The target is a ProQ/FinO domain-containing protein from Rhizobium sp. MHM7A.

Target sequence: MRRSSLAWRRRMAKRLGQQDREAVLDFHKLLAKNHPQTFSDPASPVARLAPLKVGIHRDLCEKYPDVSKKTIRNFVNGYVYHPAYLRLTAVAQTNRIDLEGQVSGVVTEEQAQHSLALMEKHAAERKARQQSKSA

Starting minibinder sequence: MSREIEELLRTIDDPDALREALDFIELSDDMLRFPNLEPTPDVPAEDLDDDLSPEERREIFAPIRLLALRTEIIRIRDRYRRRR

Structure prediction before any mutation:
């Protein structure tokens, strides 16, 4: 086991989070430049969100071997777990797009039910937290 | 709340649409603090990042979050405009 204390881990995590933000932002801008049919620049007023191809993370790792796997993972996680994205994948038969903006599969019924279940679980947990927190 | 989101909210005339948009902003903030990280078709178990703190998530995901919020708030506004 690597040496660490819980307090040290928390301070290091905050510092790394600030550093990792810049890497993810730079990667996002690169993706919007190279794959404008799929990704929007984070500063653009014109937003394009669509369900992504299953396996898009692997495609990104293959296309961008010079970008750390951590940066790619952080980007993908921040993108696909946002409730705006989950709402898109909660609708079965919605098209998924690849890095060239081409349709590559659909959201299956099973996948849509999984997104709905995640959103329902979060809503229940949020309600429980709000009830226990109220003064 | 960013100035960009405040300006977007000012374009919403329907009070039900505005209420839904404000609730969505709160939901987005809550999910940053308390994510339900489970494997999905988009993120298999081996790629799941489960060691990020809420502070790290806020820092790392801020630009993506802004993009996603704009997208969904516009979608909410447009839905109510079409429905009346």

Every structure and outcome here is a computed prediction, and none has been checked by experiment.

## Position 56

What does E56->Q do in the binder's helix 3? Predicted binding is unchanged, so the starting design remains the current lead. The glutamate only grazes target A13, and the glutamine brushes A13, L16 and G17 just as lightly. Charge seems to matter little at this fringe of the interface.

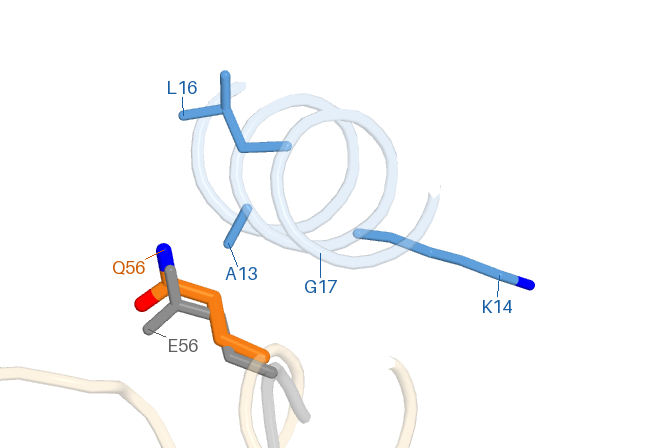
E56->Q, with the old side chain in gray, the new one in orange, and target A13, K14, L16 and G17 in blue. Throughout, dashed lines are the polar contacts of just the one model drawn; the text goes by what most predictions agree on, which may be fewer bonds.

## Position 60

And I60->K, one turn along the same helix? The modelled interface deteriorates sharply, and the change is dropped. Isoleucine rests against target D20 and N74, whereas lysine keeps only a faint contact with N74. Elsewhere, hydrogen bonds to target H57 and H122 disappear. A compact, branched side chain probably fills this spot in a way that a flexible, charged one cannot.

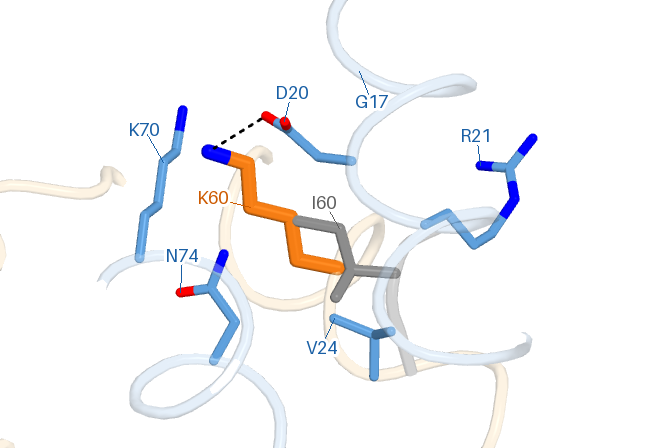
I60->K among target D20, R21, V24, K70 and N74.

## Positions 38 and 49

How does the binder's long loop respond to E38->W + D49->W? The design ties with the current lead in silico, and neither change is kept. Binder W38 retains the backbone hydrogen bond to target Y81 and the contact with L118, trading a salt bridge with K121 for contact with H114 and A117. Binder W49 lies against target R73, which the aspartate hardly reaches. The added surface may simply offset what is lost.

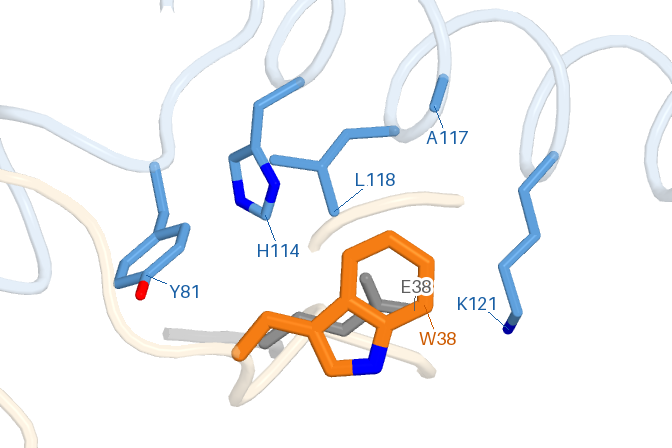
E38->W beside target Y81, H114, A117, L118 and K121.

## Positions 27 and 67

What follows from L27->N + L67->F, in helices 2 and 3? There is no predicted gain or loss, and the current lead stands. Binder N27 loosens the leucine's hold on target P83. Binder F67, meanwhile, extends beyond target A47 to H28, S40 and P42. The effects could be cancelling, but this design cannot separate them.

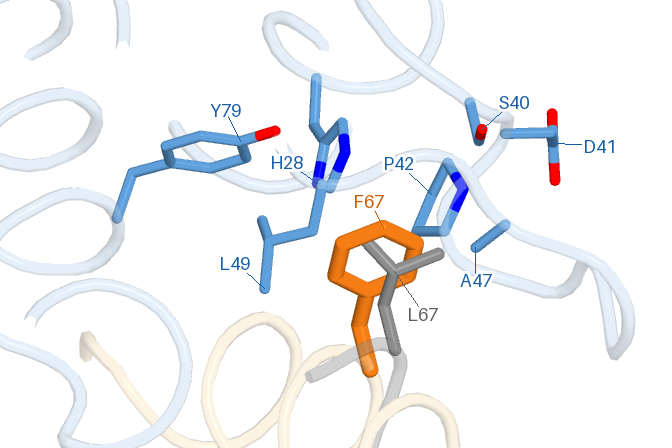
L67->F with target H28, S40, P42 and A47.

## Position 59

How does E59->H fare in helix 3? It is computed to be neutral and is set aside. Histidine lies against target Q18 and R21, as glutamate does, but a backbone hydrogen bond replaces the salt bridge to R21. That charge pair appears dispensable.

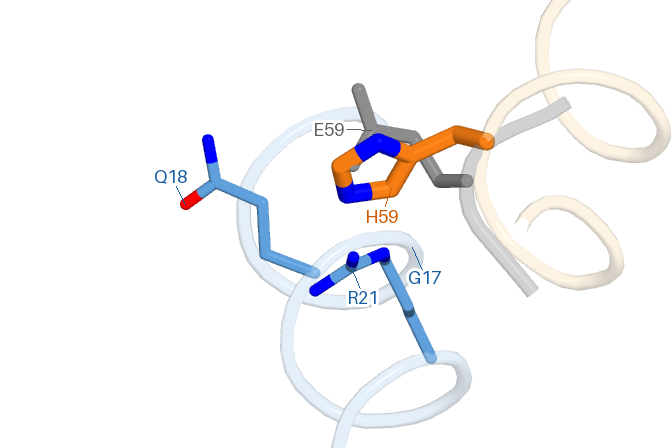
E59->H next to target G17, Q18 and R21.

## Positions 41 and 47

What would you expect from P41->A + D47->F in the loop? Predicted binding is improved, and this design becomes the current lead. Binder A41 keeps the proline's contact with target Q111 but loses V54. At binder position 47, aspartate touches and hydrogen-bonds to target H57. Phenylalanine instead settles among target H57, C61, I72, R73 and V76, with a backbone hydrogen bond to N77. Covering this largely nonpolar patch is a plausible source of the gain, though the two changes arrive together.

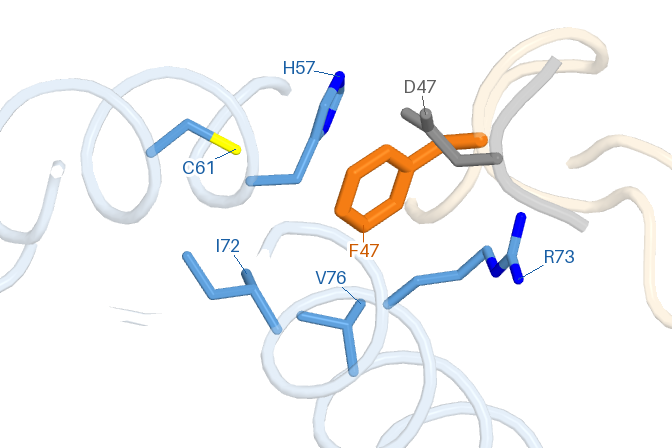
D47->F among target H57, C61, I72, R73 and V76.

## Position 24

What happens in helix 2 with F24->A? Predicted binding holds level, and the current lead keeps its phenylalanine. The ring covers target H82, P83, A84 and R87, while alanine makes no lasting contact. Binder M31 picks up target H82 but lets go of H122. The contacts do not explain why losing the ring costs so little.

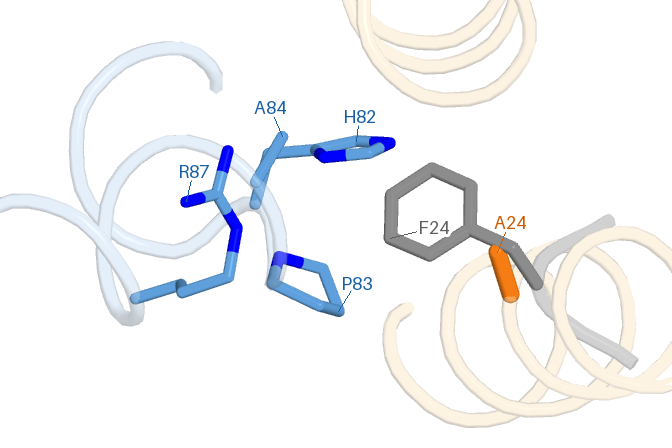
F24->A facing target H82, P83, A84 and R87.

## Positions 34 and 38

Where does F34->E + E38->L leave the design? It is on a par with the current lead in silico, so both loop changes are left behind. Binder residue 34 leaves target R129 to touch H122 and form a salt bridge with K121. Binder L38 loses the glutamate's hydrogen bonds to target Y81 and H114, and only skims Y81 and L118. The new charge pair may compensate.

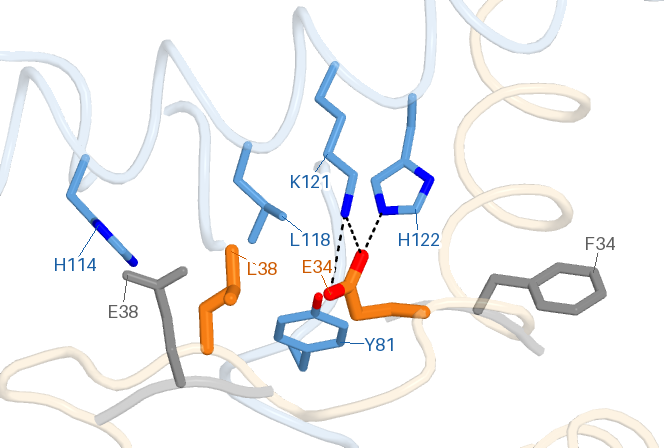
F34->E + E38->L, with the old binder laid onto the new pose, near target Y81, H114, L118, K121 and H122.

## Position 48

What comes of L48->M in the loop? The modelled interface is no better or worse, and leucine stays. It sits against target Y81, whereas methionine makes glancing contacts with R73, N77 and Y81. New contacts along the binder's helix 3, including one with target F75, may balance the looser fit.

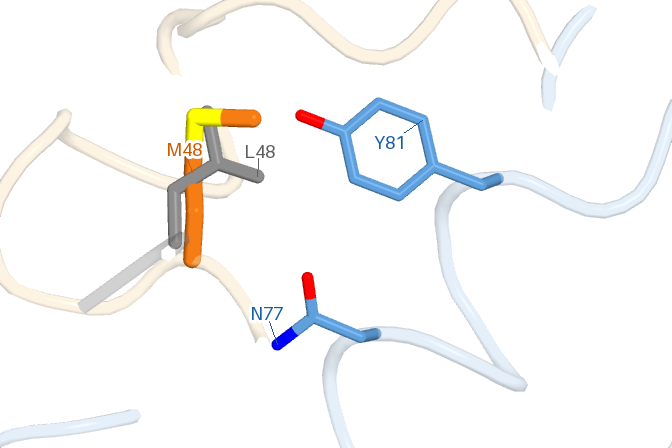
L48->M beside target N77 and Y81.

## Position 38

How does a charge reversal, E38->K, play out? Predicted binding is unchanged, and the change is not adopted. Lysine gives up the glutamate's contacts with target H114 and L118 and brings a positive charge near K121. The backbone hydrogen bond to target Y81 survives. Together with the tryptophan and leucine designs, this suggests a loop position with little side-chain preference.

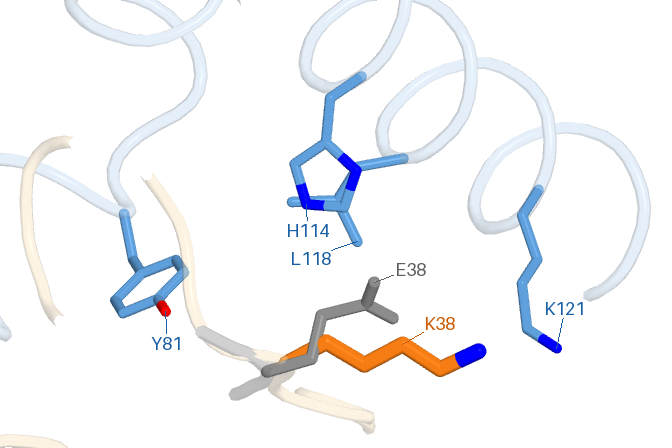
E38->K with target Y81, H114, L118 and K121.

## Position 56 again

What about E56->D in helix 3? The computed effect is neutral, leaving the current lead in place. Neither acid holds a persistent contact with the target. As with glutamine, the side chain seems too peripheral to matter.

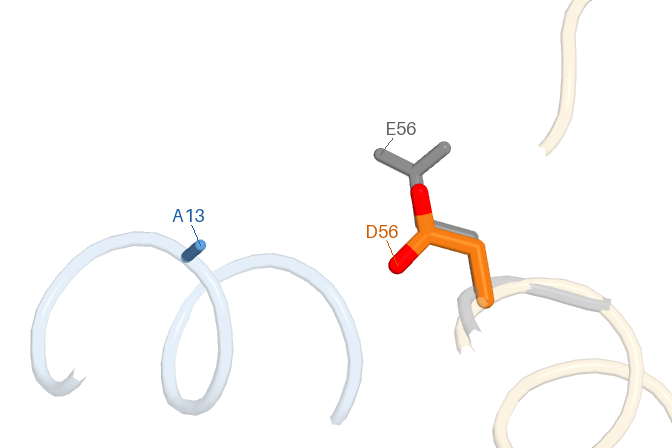
E56->D near target A13.

## Position 72

What is the effect of E72->P, farther along helix 3? It brings a large predicted loss and is discarded. Glutamate forms a salt bridge with target R87, but the proline design cannot be placed reliably on the target, so its contacts are unknown. Proline lacks the backbone amide hydrogen that a helix relies on, and it may distort this one. That effect cannot be separated from the loss of the salt bridge.

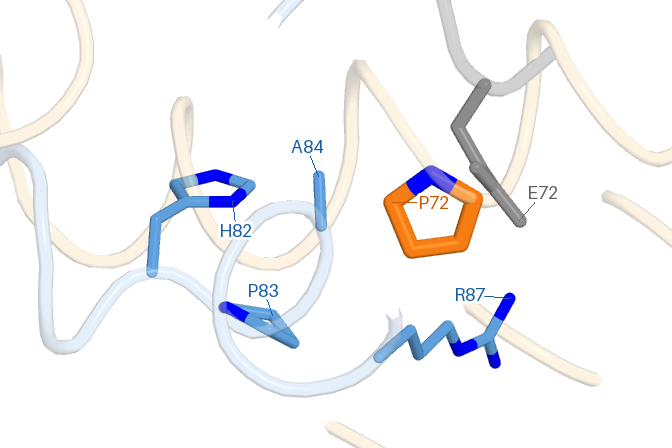
E72->P, laid onto the earlier design's pose, beside target H82, P83, A84 and R87.

## Position 39

How does the loop take P39->T? Predicted binding stays where it is, and the proline is retained. It lightly brushes target Y81 and H114, while threonine brushes only H114. Neither offers much surface to the target, and the loop does not appear to need proline's rigidity here.

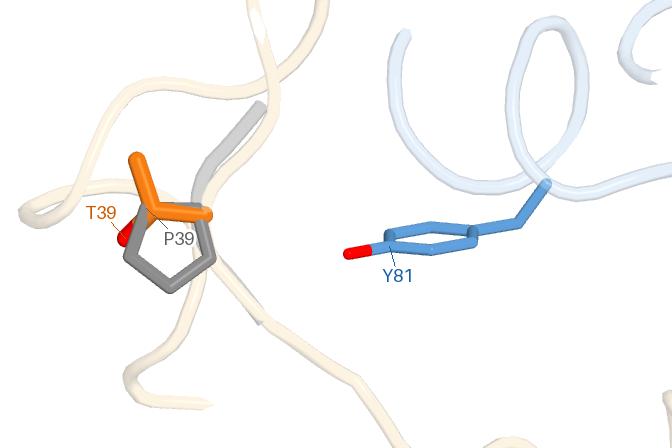
P39->T near target Y81.

## Positions 31 and 34

What does M31->V + F34->Y bring? The design matches the current lead in silico and is not carried forward. In helix 2, valine preserves the methionine's contacts with target P83 and H122. In the loop, tyrosine leans on target R129 just as phenylalanine does. Similar chemistry against the same partners probably accounts for the tie.

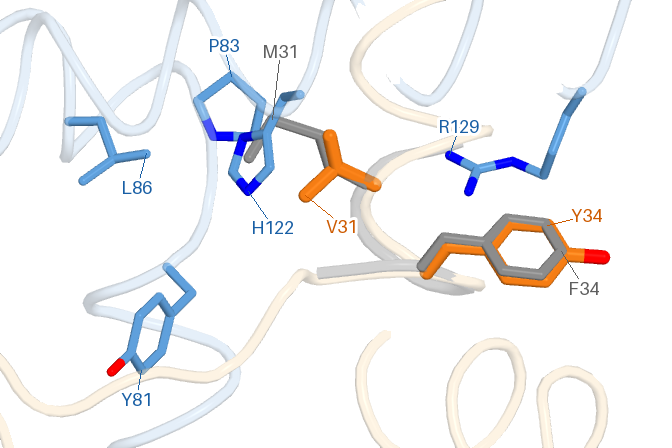
M31->V + F34->Y with target P83, H122 and R129.

## Position 71

How does T71->I turn out in helix 3? The modelled interface neither improves nor deteriorates, so threonine remains. Isoleucine adds target R48 and L49 to the existing contact with A47, but binder L67 loses its own contact with target A47. Packing may be redistributed more than strengthened.

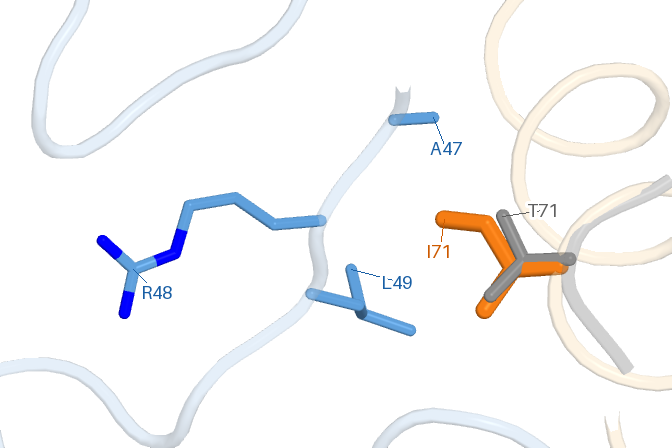
T71->I against target A47, R48 and L49.

## Position 67

What does L67->F do on its own? It is computed to be favorable and joins the current lead. Leucine reaches target S40 and A47, and the larger ring adds H28 and P42, whose own rings offer good surfaces for an aromatic side chain. The earlier pairing with L27->N may have masked this benefit, although that design also lacks the changes at binder positions 41 and 47.

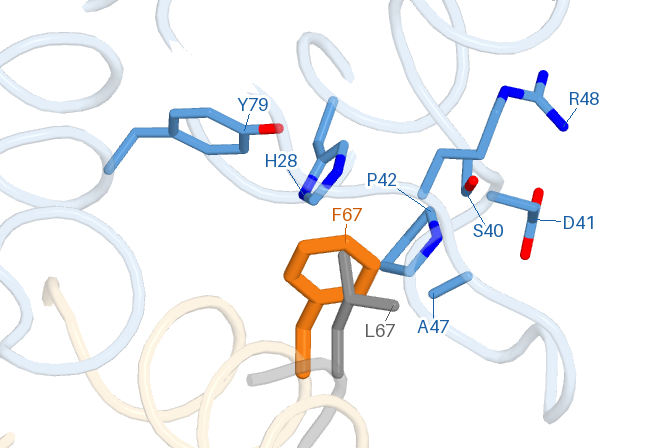
L67->F among target H28, S40, P42, A47 and Y79.

## Position 68

And its neighbor in helix 3, A68->L? This design outperforms the current lead in silico and replaces it. Alanine touches only target H82, while leucine also reaches L49, Y79 and A84. Binder I74 gains contact with target P45 as well. The longer nonpolar side chain probably fills space that a methyl group leaves open.

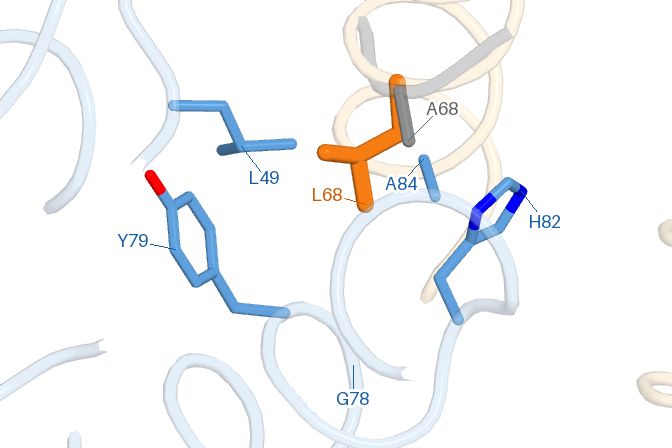
A68->L among target L49, G78, Y79, H82 and A84.

## Position 47

What happens when F47->D restores the loop's original aspartate? Predicted binding is reduced, so phenylalanine stays. Aspartate keeps contact with target H57 and forms a salt bridge with R58, but abandons C61, I72, R73 and V76, along with the backbone hydrogen bond to N77. Because binder A41 is still present, this comparison isolates the value of the ring. Nonpolar packing seems to serve this patch better than a charge pair does.

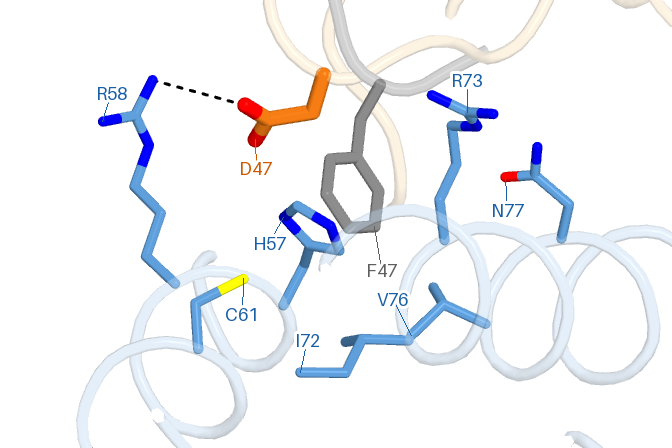
F47->D with target H57, R58, C61, I72, R73, V76 and N77.

## Position 59 again

What results from E59->D in helix 3? Predicted binding is unchanged, and glutamate is kept. It lies along target G17, Q18 and R21 and forms a salt bridge with R21, which the shorter aspartate scarcely reaches. As the histidine design also suggests, this pairing seems to contribute little, perhaps because water competes for both charges.

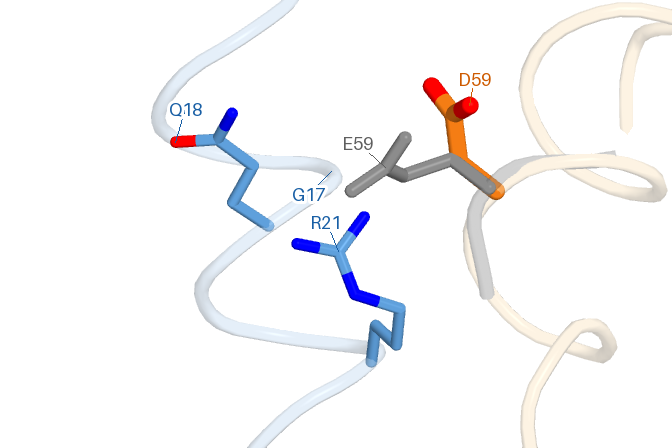
E59->D beside target G17, Q18 and R21.

## What the target wants

The best design overall carries P41->A + D47->F + L67->F + A68->L. It shows a large predicted gain over the start, and its interface is modelled with confidence.

Final sequence: MSREIEELLRTIDDPDALREALDFIELSDDMLRFPNLEPTADVPAEFLDDDLSPEERREIFAPIRLFLLRTEIIRIRDRYRRRR

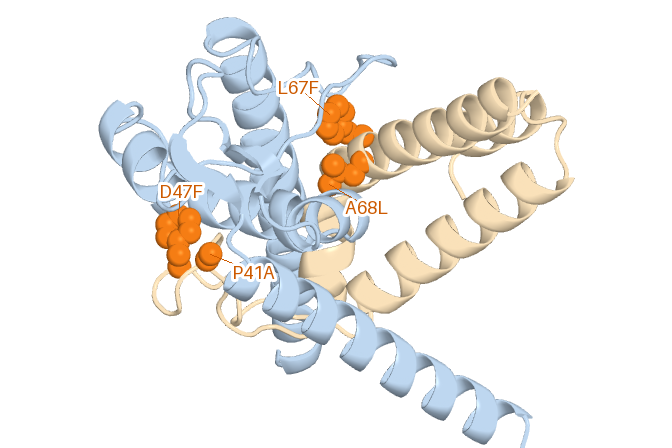
The final complex, with the target in pale blue, the binder in pale orange, and the side chains that differ from the start as orange spheres.

The predictions favor well-placed nonpolar side chains in the binder's loop and helix 3. Phenylalanine suits binder position 47, against target H57, C61, I72, R73 and V76, and position 67, against target H28, S40, P42 and A47. Leucine suits position 68, among target L49, Y79, H82 and A84, and isoleucine is worth keeping at position 60, beside target D20 and N74. Binder A41 is never tested alone, so its contribution is unknown.

Polar contacts surround these residues in the model, including binder D42 with target Y85 and R96, and binder S28 with target H82, though no design probes their importance. Binder positions 24, 38, 39, 48, 56, 59 and 71 tolerate the changes tried without a predicted gain, so extra contact alone is no guarantee of improvement. The predictions argue against lysine at position 60, aspartate at position 47, and proline within helix 3 at position 72.